# Design review of a nanobody against TrkA

The target is the potassium transporter TrkA from Actinomycetes, possibly a single domain of it.

Target sequence: MGKGVRVQELPGIGKRYDFDLGGSSDRISLVVRRDGVRDLYVFTAKSDEPVAVIELTEEQSRKVGAVLAGTFFD

Starting nanobody, numbered sequentially rather than by an antibody scheme: QVQLQESGGGLVQPGGSLRLSCAASGFTFGDLFLSWVRQAPGEGREWVSSITYYTGRGWYADSVKGRFTIARDNVKNTLYLLMDSLKSDDTAVYYCAKLSEETPDGDFDYWGQGTQVTVSS

Co-folded model of the target and the binder:
Amino acid sequence: MGKGVRVQELPGIGKRYDFDLGGSSDRISLVVRRDGVRDLYVFTAKSDEPVAVIELTEEQSRKVGAVLAGTFFD
Amino acid sequence: QVQLQESGGGLVQPGGSLRLSCAASGFTFGDLFLSWVRQAPGEGREWVSSITYYTGRGWYADSVKGRFTIARDNVKNTLYLLMDSLKSDDTAVYYCAKLSEETPDGDFDYWGQGTQVTVSS
């Protein structure tokens, strides 16, 4: 069990990761497909439906991840 | 109370088409994930297709890709599977299913009663 991260298998597709952002009712879910593409779902506290869905290639995901983690180097 | 009911199965010749329907009650199609799963005689259950609510994107097993189309109708709370170019290997009972949100291992917690599809020459 990941602390603040819930993982679920999606048959035939990949895995879904649900993040508890603490202190906020806003939520993020990330679907990592078996082919490496990611779907990023953003939810607000006011809705069970996502307010945004963003598809990221594997390369785009590496860049976004590196910037978020503070490890991006030009 | 969640209930799923499939219909639209039947006997068809190879190369033929069918449209399956799944009527849903006791929940809205606001859940992220609805699926079709099939079971041939004497075999385990095989995932066929899923649809995501917000994007409406369909996902397909390799064995049916290009021949089957998954769709939903939010007004009627109905999930569809349009099957074209049917083959004898597609013979099975077809179920619509809802993915469990309670377990991480990809289990389905609600199933319909199934509809039989038979493809014979």

All structures and binding outcomes here are computational predictions, and none has been measured.

1. The first variant pairs p.Leu32Val in CDR1 with p.Gly106Pro in CDR3, and it scores below the starting design. Valine shortens a hydrophobic side chain, while proline stiffens a backbone that glycine leaves flexible. Neither design can be placed reliably on the target, so contacts cannot explain the drop. Both swaps are discarded.

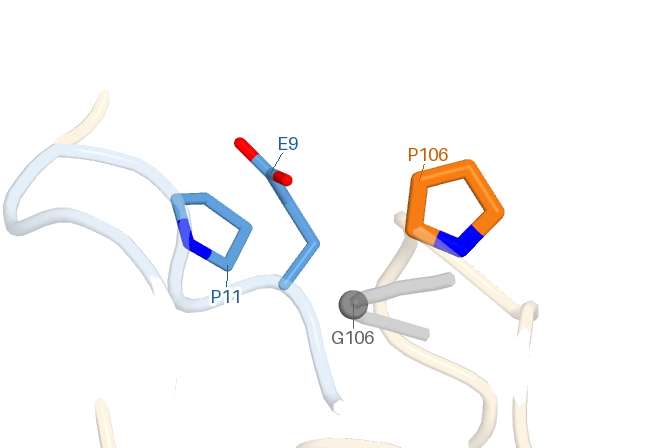
The binder's p.Gly106Pro swap, old side chain in gray and new in orange, with target Glu9 and Pro11 in blue. Only one of the repeated predictions is pictured each time, with dashes for its possible hydrogen bonds; the text follows the consensus of the predictions, so the two can differ.

2. With p.Tyr54Leu in CDR2 and p.Gly106Val in CDR3, the predicted effect is neutral. An aromatic residue and a glycine both become branched aliphatic ones, but the binding geometry remains uncertain, so this says little about either position. The starting design stays.

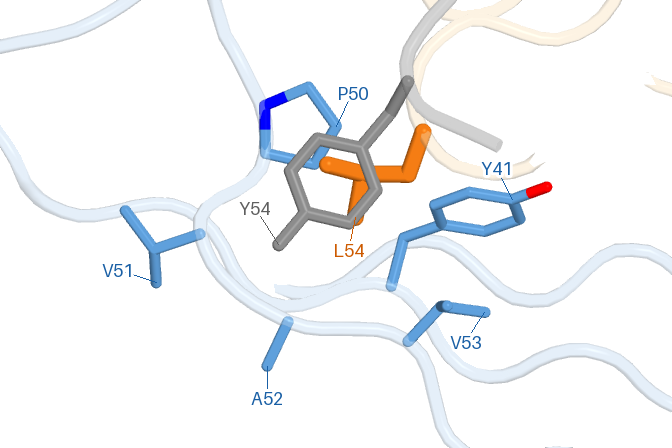
The p.Tyr54Leu swap with target Tyr41, Pro50 and Val53.

3. Combining p.Phe33Val in CDR1 with p.Gly106Arg makes the modelled interaction weaker. The binder loses an aromatic ring and acquires a long, positively charged side chain in CDR3. Without a trustworthy model of the complex, the cause stays open, and neither swap is kept.

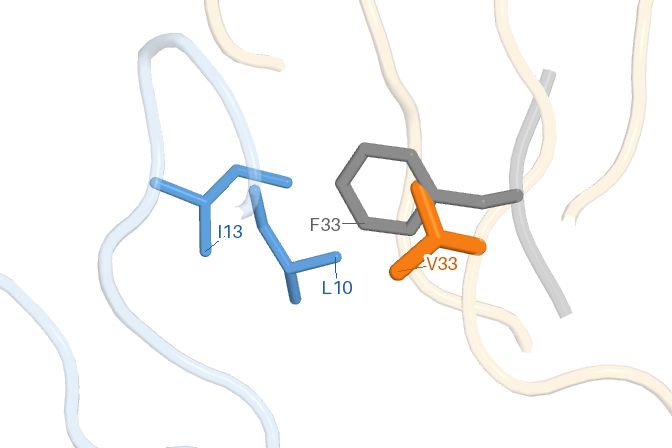
The p.Phe33Val swap with target Leu10 and Ile13.

4. The variant carrying p.Thr52Asp in CDR2 and p.Thr103Ser in CDR3 is expected to be a much stronger binder than the starting design. A credible placement on the target now emerges. Binder Asp52 lies against target Tyr41 and hydrogen-bonds to it, while binder Ser103 makes a backbone hydrogen bond with target Gln8. A carboxylate is a good partner for a tyrosine hydroxyl, which may be part of the gain, but the old contacts are unknown and the swaps arrive together. This becomes the best design so far.

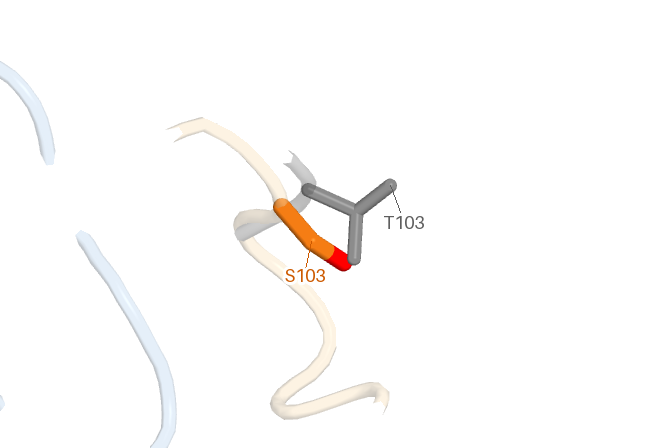
The p.Thr103Ser swap, with no target residue near enough to be drawn.

5. The adjacent CDR3 swaps p.Pro104Ser and p.Asp105Thr leave the modelled interaction about the same. Serine preserves the main-chain hydrogen bond between binder position 104 and target Glu9, a bond that uses neither side chain. Position 105 only grazes that glutamate, whether charged or neutral, which may explain the indifference. The swaps are not carried forward.

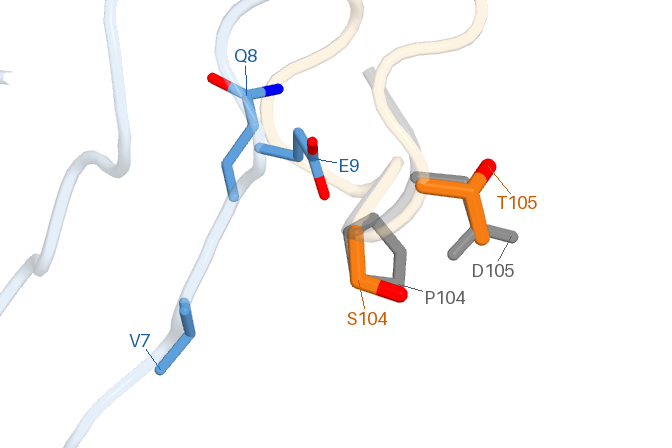
The p.Pro104Ser and p.Asp105Thr swaps with target Val7, Gln8 and Glu9.

6. For p.Leu32Ser with p.Pro104Met, the predicted effect is negative. Binder Leu32 rests against target Arg16 and Tyr41, whereas the short serine finds no lasting contact. Met104 loses the main-chain bond to target Glu9 and merely skims that strand. The nanobody also shifts, gaining contacts such as a hydrogen bond from its Tyr53 to target Arg16 and losing others, including that of its Phe33 with target Val31. Either swap could drive the movement, and both are dropped.

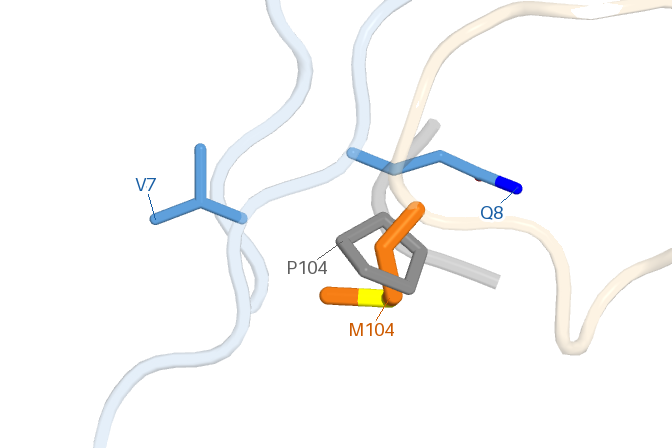
The p.Pro104Met swap with target Val7 and Gln8.

7. With p.Phe29Ser and p.Gly30Ser in CDR1, the variant scores above the best design so far. Binder Phe29 leans on target Asp48; serine keeps that contact, touches target Phe43 and hydrogen-bonds to target Arg27. Position 30 retains its backbone bond to target Arg16, and binder Tyr54 now meets target Tyr41. A polar residue may suit this charged patch better than a phenyl ring, although neither swap is tested alone. Both are adopted.

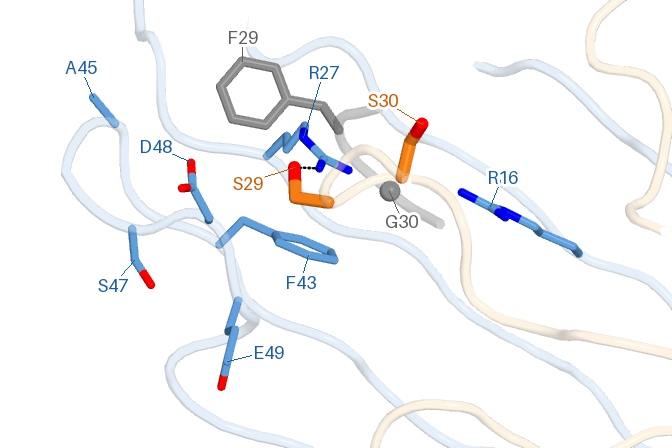
The p.Phe29Ser and p.Gly30Ser swaps with target Arg16, Arg27, Phe43 and Asp48.

8. Introducing p.Ser30Met and p.Pro104Asp gives what is expected to be a weaker binder. Met30 gives up the backbone bond to target Arg16 for a glancing contact with target Arg27. Asp104 still pairs its backbone with target Glu9, and binder Glu101 gains a backbone bond to target Arg6. The lost CDR1 bond is a plausible cost, as is extra negative charge near a target glutamate. Variant 7 remains the best design so far.

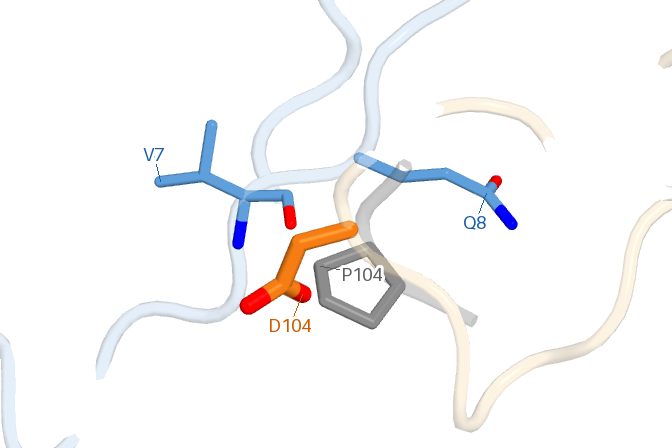
The p.Pro104Asp swap with target Val7 and Gln8.

9. The pair p.Leu32Met and p.Ser100Tyr, the latter in CDR3, scores far below the best design so far. Methionine covers target Arg16 and Tyr41 as leucine does, and position 100 keeps its backbone bond to target Gln8. Elsewhere, binder Ser29 loses its hydrogen bond to target Arg27 and its contact with target Phe43. The bulky tyrosine may be hard to accommodate, but the contacts only partly explain so large a drop. Neither swap is retained.

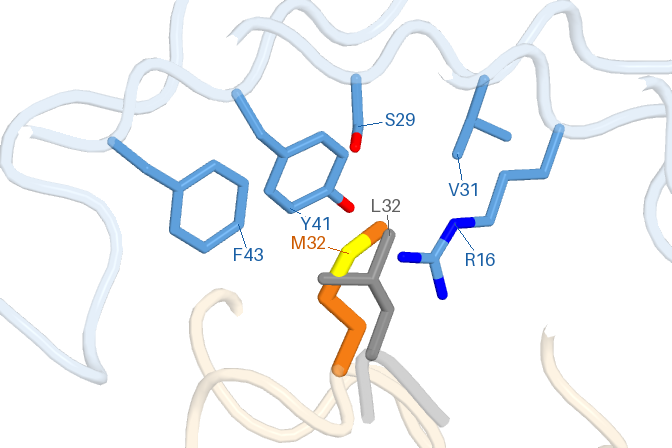
The p.Leu32Met swap with target Arg16, Val31, Tyr41 and Phe43.

10. With p.Trp59Tyr in CDR2 and p.Ser100Gly, the modelled interaction gets stronger. Like tryptophan, Tyr59 sits against target Ile13 and Arg33, and it adds a hydrogen bond to the arginine, presumably through its hydroxyl. Gly100 holds the backbone bond to target Gln8 without a side chain. The new bond or a freer CDR3 backbone could account for the gain, which comes despite binder Asp52 now lying near the similarly charged target Asp39. Both swaps enter the best design so far.

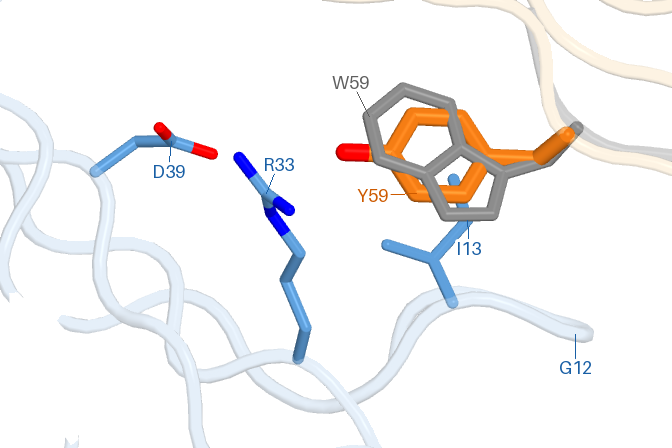
The p.Trp59Tyr swap with target Gly12, Ile13, Arg33 and Asp39.

11. The CDR2 swaps p.Asp52Glu and p.Arg57Phe have no clear predicted effect. Glu52 still hydrogen-bonds to target Tyr41 and stays near target Asp39, but no longer nestles against the tyrosine. Phe57 keeps contact with target Arg33, shedding both the like-charge pairing there and a salt bridge to target Glu55, changes that may offset each other. Binder Thr55 also parts from target Val53. The variant is set aside.

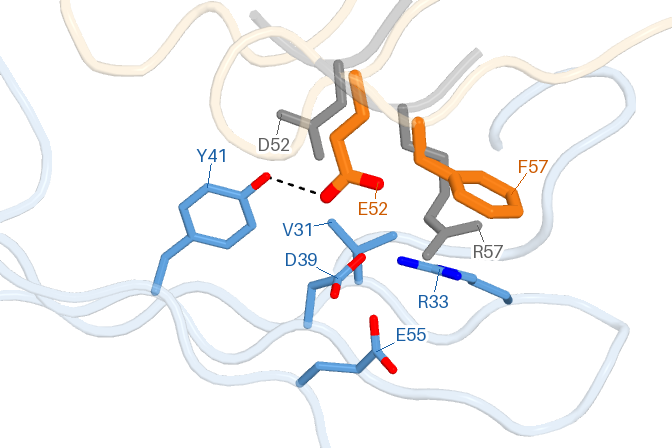
The p.Asp52Glu and p.Arg57Phe swaps with target Arg33, Asp39, Tyr41 and Glu55.

12. A variant with p.Ser29His and p.Tyr54Ala scores about level with the best design so far. His29 touches target Glu49 in place of the serine's contacts with target Arg27 and Asp48. Ala54 loses target Glu49 but still reaches target Tyr41 and Pro50, and binder Asp31 gains a backbone bond to target Arg16. The ring at 54 appears dispensable here, perhaps because CDR1 compensates. Neither swap is taken up.

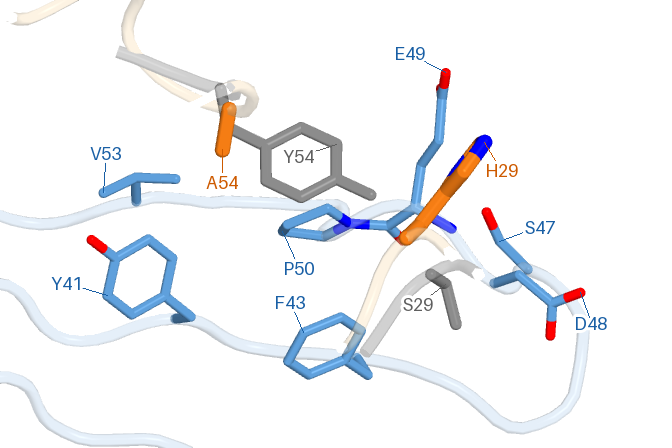
The p.Tyr54Ala and p.Ser29His swaps with target Tyr41, Asp48, Glu49 and Pro50.

13. After p.Leu32Gln and p.Asp105Thr, the modelled interaction is essentially unchanged. Glutamine hydrogen-bonds to target Arg16 and Tyr41, the residues that leucine lies against; both offer polar groups as well as carbon surface, so either chemistry may serve. Position 105 stays marginal. Binder Ser29 trades target Arg27 and Asp48 for Glu49, binder Ser30 loses its backbone bond, and binder Tyr54 picks up target Phe43 and the backbone of target Asp48. Variant 10 stays in place.

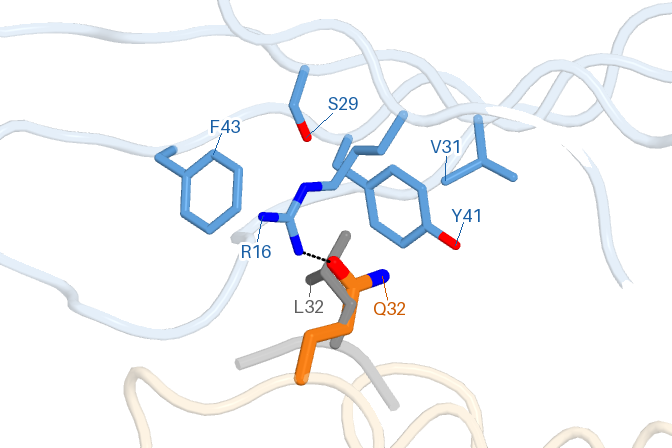
The p.Leu32Gln swap with target Arg16, Val31, Tyr41 and Phe43.

14. Pairing p.Asp52Ser with the reversion p.Tyr59Trp has a neutral predicted effect. Ser52 keeps the hydrogen bond to target Tyr41, though not the packing, and removes the negative charge beside target Asp39. Trp59 covers target Ile13 and Arg33 without hydrogen-bonding to the arginine. Relief of repulsion may balance these losses. The swaps are not kept.

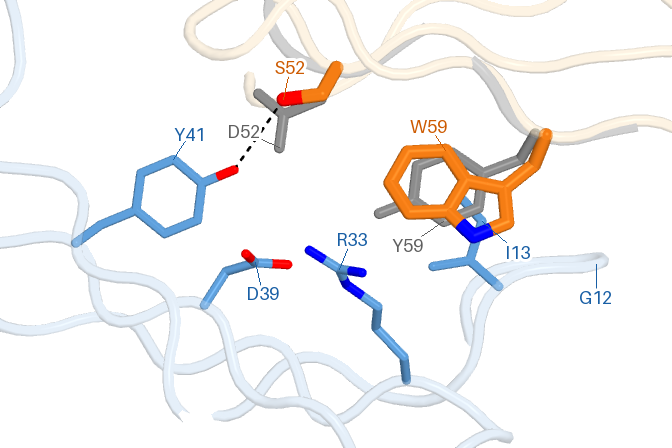
The p.Tyr59Trp and p.Asp52Ser swaps with target Ile13, Arg33, Asp39 and Tyr41.

15. When p.Tyr59Trp comes with p.Pro104Ser, the variant is expected to be a weaker binder. The hydrogen bond to target Arg33 disappears again, while Ser104 maintains the main-chain link to target Glu9. Binder Tyr54 leaves target Tyr41, and binder Asp52 is no longer close to target Asp39. Since Ser104 is tolerated in variant 5, the tryptophan is the likelier cause, though the backgrounds differ. Tyr59 and Pro104 stay.

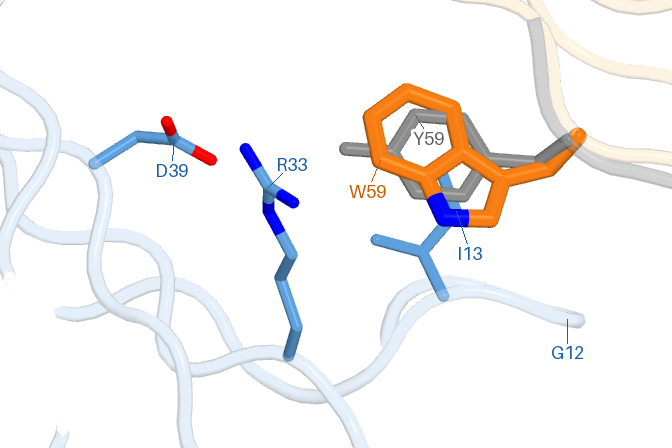
The p.Tyr59Trp swap with target Gly12, Ile13, Arg33 and Asp39.

16. With p.Tyr54Pro and p.Gly106Asp, the variant scores roughly the same as the best design so far. Pro54 retains target Tyr41 and Pro50 but not Glu49. Asp106 settles against target Glu9 and Pro11, which glycine hardly reaches. Binder Ser30 gains a main-chain bond with target Asp48, while binder Ser29 and Ser103 lose their bonds to target Arg27 and Gln8, respectively. Gains and losses seem to cancel, and the swaps go no further.

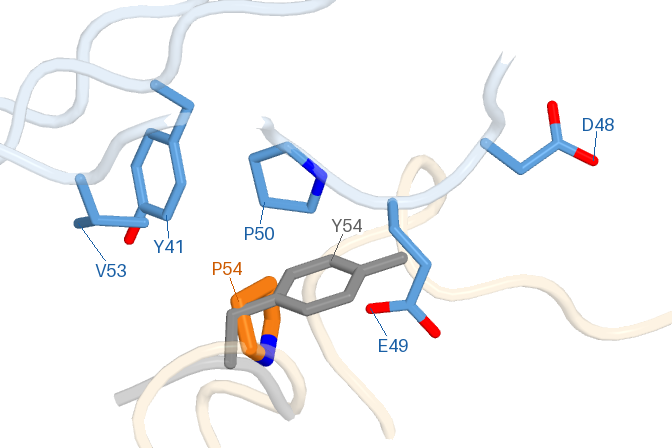
The p.Tyr54Pro swap with target Tyr41, Glu49 and Pro50.

17. The CDR3 swaps p.Ser103Asn and p.Phe108Tyr make no appreciable difference to the modelled interaction. Asn103 makes the same backbone bond to target Gln8, and either aromatic ring at 108 rests on target Pro11. The added amide and hydroxyl find no new target partner, which fits the flat result. Ser103 and Phe108 are retained.

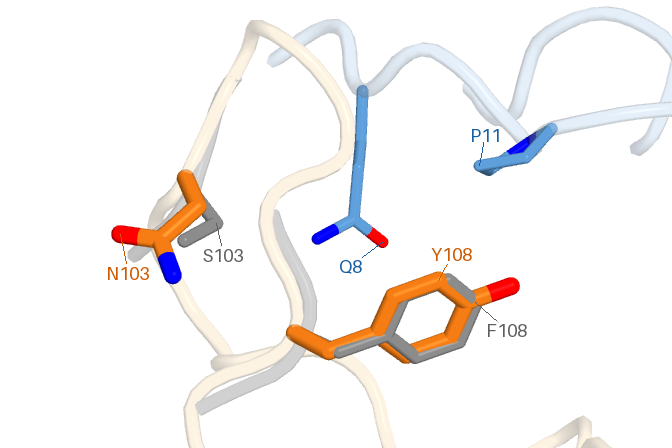
The p.Ser103Asn and p.Phe108Tyr swaps with target Gln8 and Pro11.

18. For p.Tyr54Leu with p.Gly106Tyr, the predicted effect is strongly negative. Leu54 keeps target Tyr41 and Pro50 and exchanges target Glu49 for Val53. Tyr106 presses against target Glu9 but loses glycine's faint contact with target Pro11, while binder Leu99 gains target Leu10. These modest changes do not explain the size of the drop. A large ring replacing glycine may strain CDR3, but that swap is not isolated. Both are discarded.

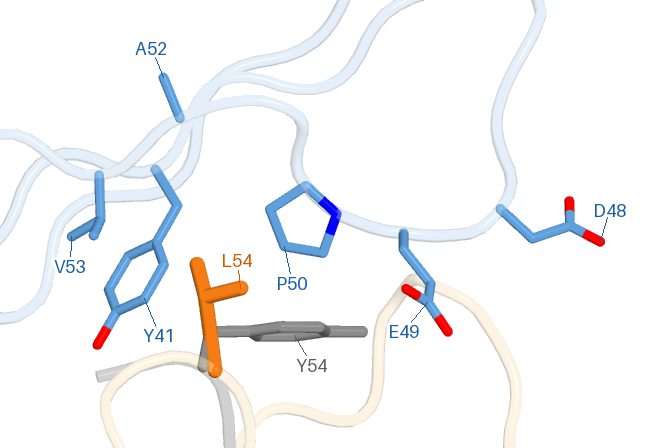
The p.Tyr54Leu swap with target Tyr41, Glu49, Pro50 and Val53.

19. The combination of p.Tyr54Phe and the CDR3 swap p.Leu99Val scores below the best design so far. Lacking the hydroxyl, Phe54 also exchanges target Glu49 for Val53 while holding target Tyr41 and Pro50. Binder Leu99 spans target Gln8 and Pro11, whereas the shorter valine reaches only the glutamine. Lost hydrophobic contact with that proline may matter, as may the altered seating of position 54. Neither swap is adopted.

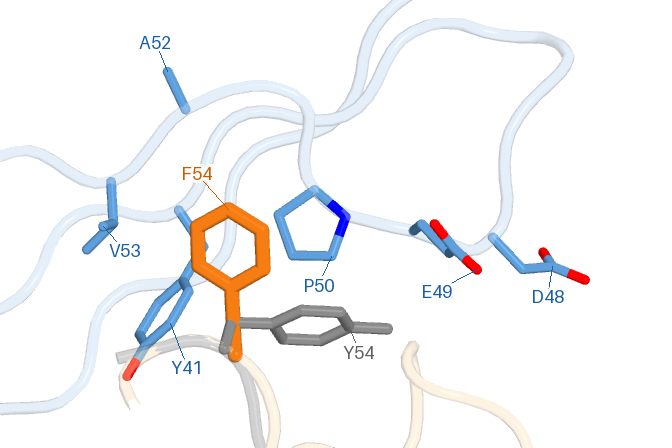
The p.Tyr54Phe swap with target Tyr41, Glu49, Pro50 and Val53.

The best design overall is variant 10, which carries p.Phe29Ser, p.Gly30Ser, p.Thr52Asp, p.Trp59Tyr, p.Ser100Gly and p.Thr103Ser. It is expected to be a much stronger binder than the starting nanobody, and its interface is predicted with moderate confidence.

Final sequence: QVQLQESGGGLVQPGGSLRLSCAASGFTSSDLFLSWVRQAPGEGREWVSSIDYYTGRGYYADSVKGRFTIARDNVKNTLYLLMDSLKSDDTAVYYCAKLGEESPDGDFDYWGQGTQVTVSS

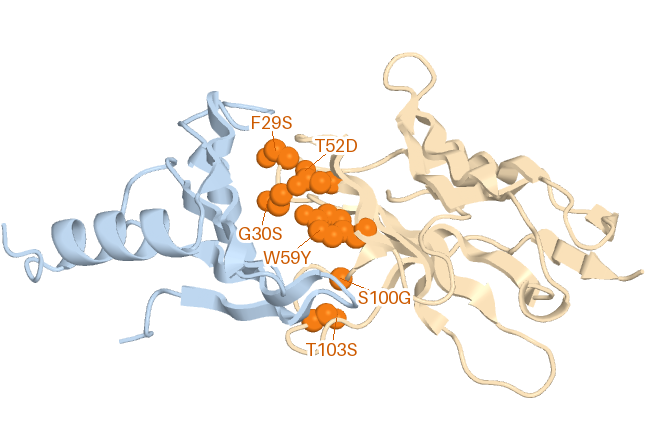
The whole final complex, with the target in pale blue, the binder in pale orange and side chains that differ from the start as orange spheres.

Against this target, the predictions favor a CDR3 that meets the target's Gln8 and Glu9 through backbone hydrogen bonds, here from binder Gly100, Ser103 and Pro104. Hydrophobic residues support this arrangement: binder Leu99, Phe108 and framework Trp47 gather around target Pro11, and binder Phe33 covers target Leu10, Ile13 and Val31. Asparagine at 103 and tyrosine at 108 are tolerated.

In CDR1, they favor small polar residues at 29 and 30, facing target Arg27 and Arg16, and leucine or glutamine at 32 to bridge target Arg16 and Tyr41. In CDR2, they favor a hydrogen-bonding partner for target Tyr41 at 52, and tyrosine at 59 to both cover and hydrogen-bond to target Arg33. Binder position 54 consistently contacts target Pro50 in the later variants, but need not be aromatic.

Because every swap comes paired, the cautions are tentative. The predictions disfavor variants with bulky residues at binder positions 30, 100 or 106, shortened side chains at 32, 33 or 99, or methionine or aspartate at 104. Methionine at 32 is also suspect, as are leucine and phenylalanine at 54 once the interface has formed. Extra contact alone does not reliably improve predicted binding.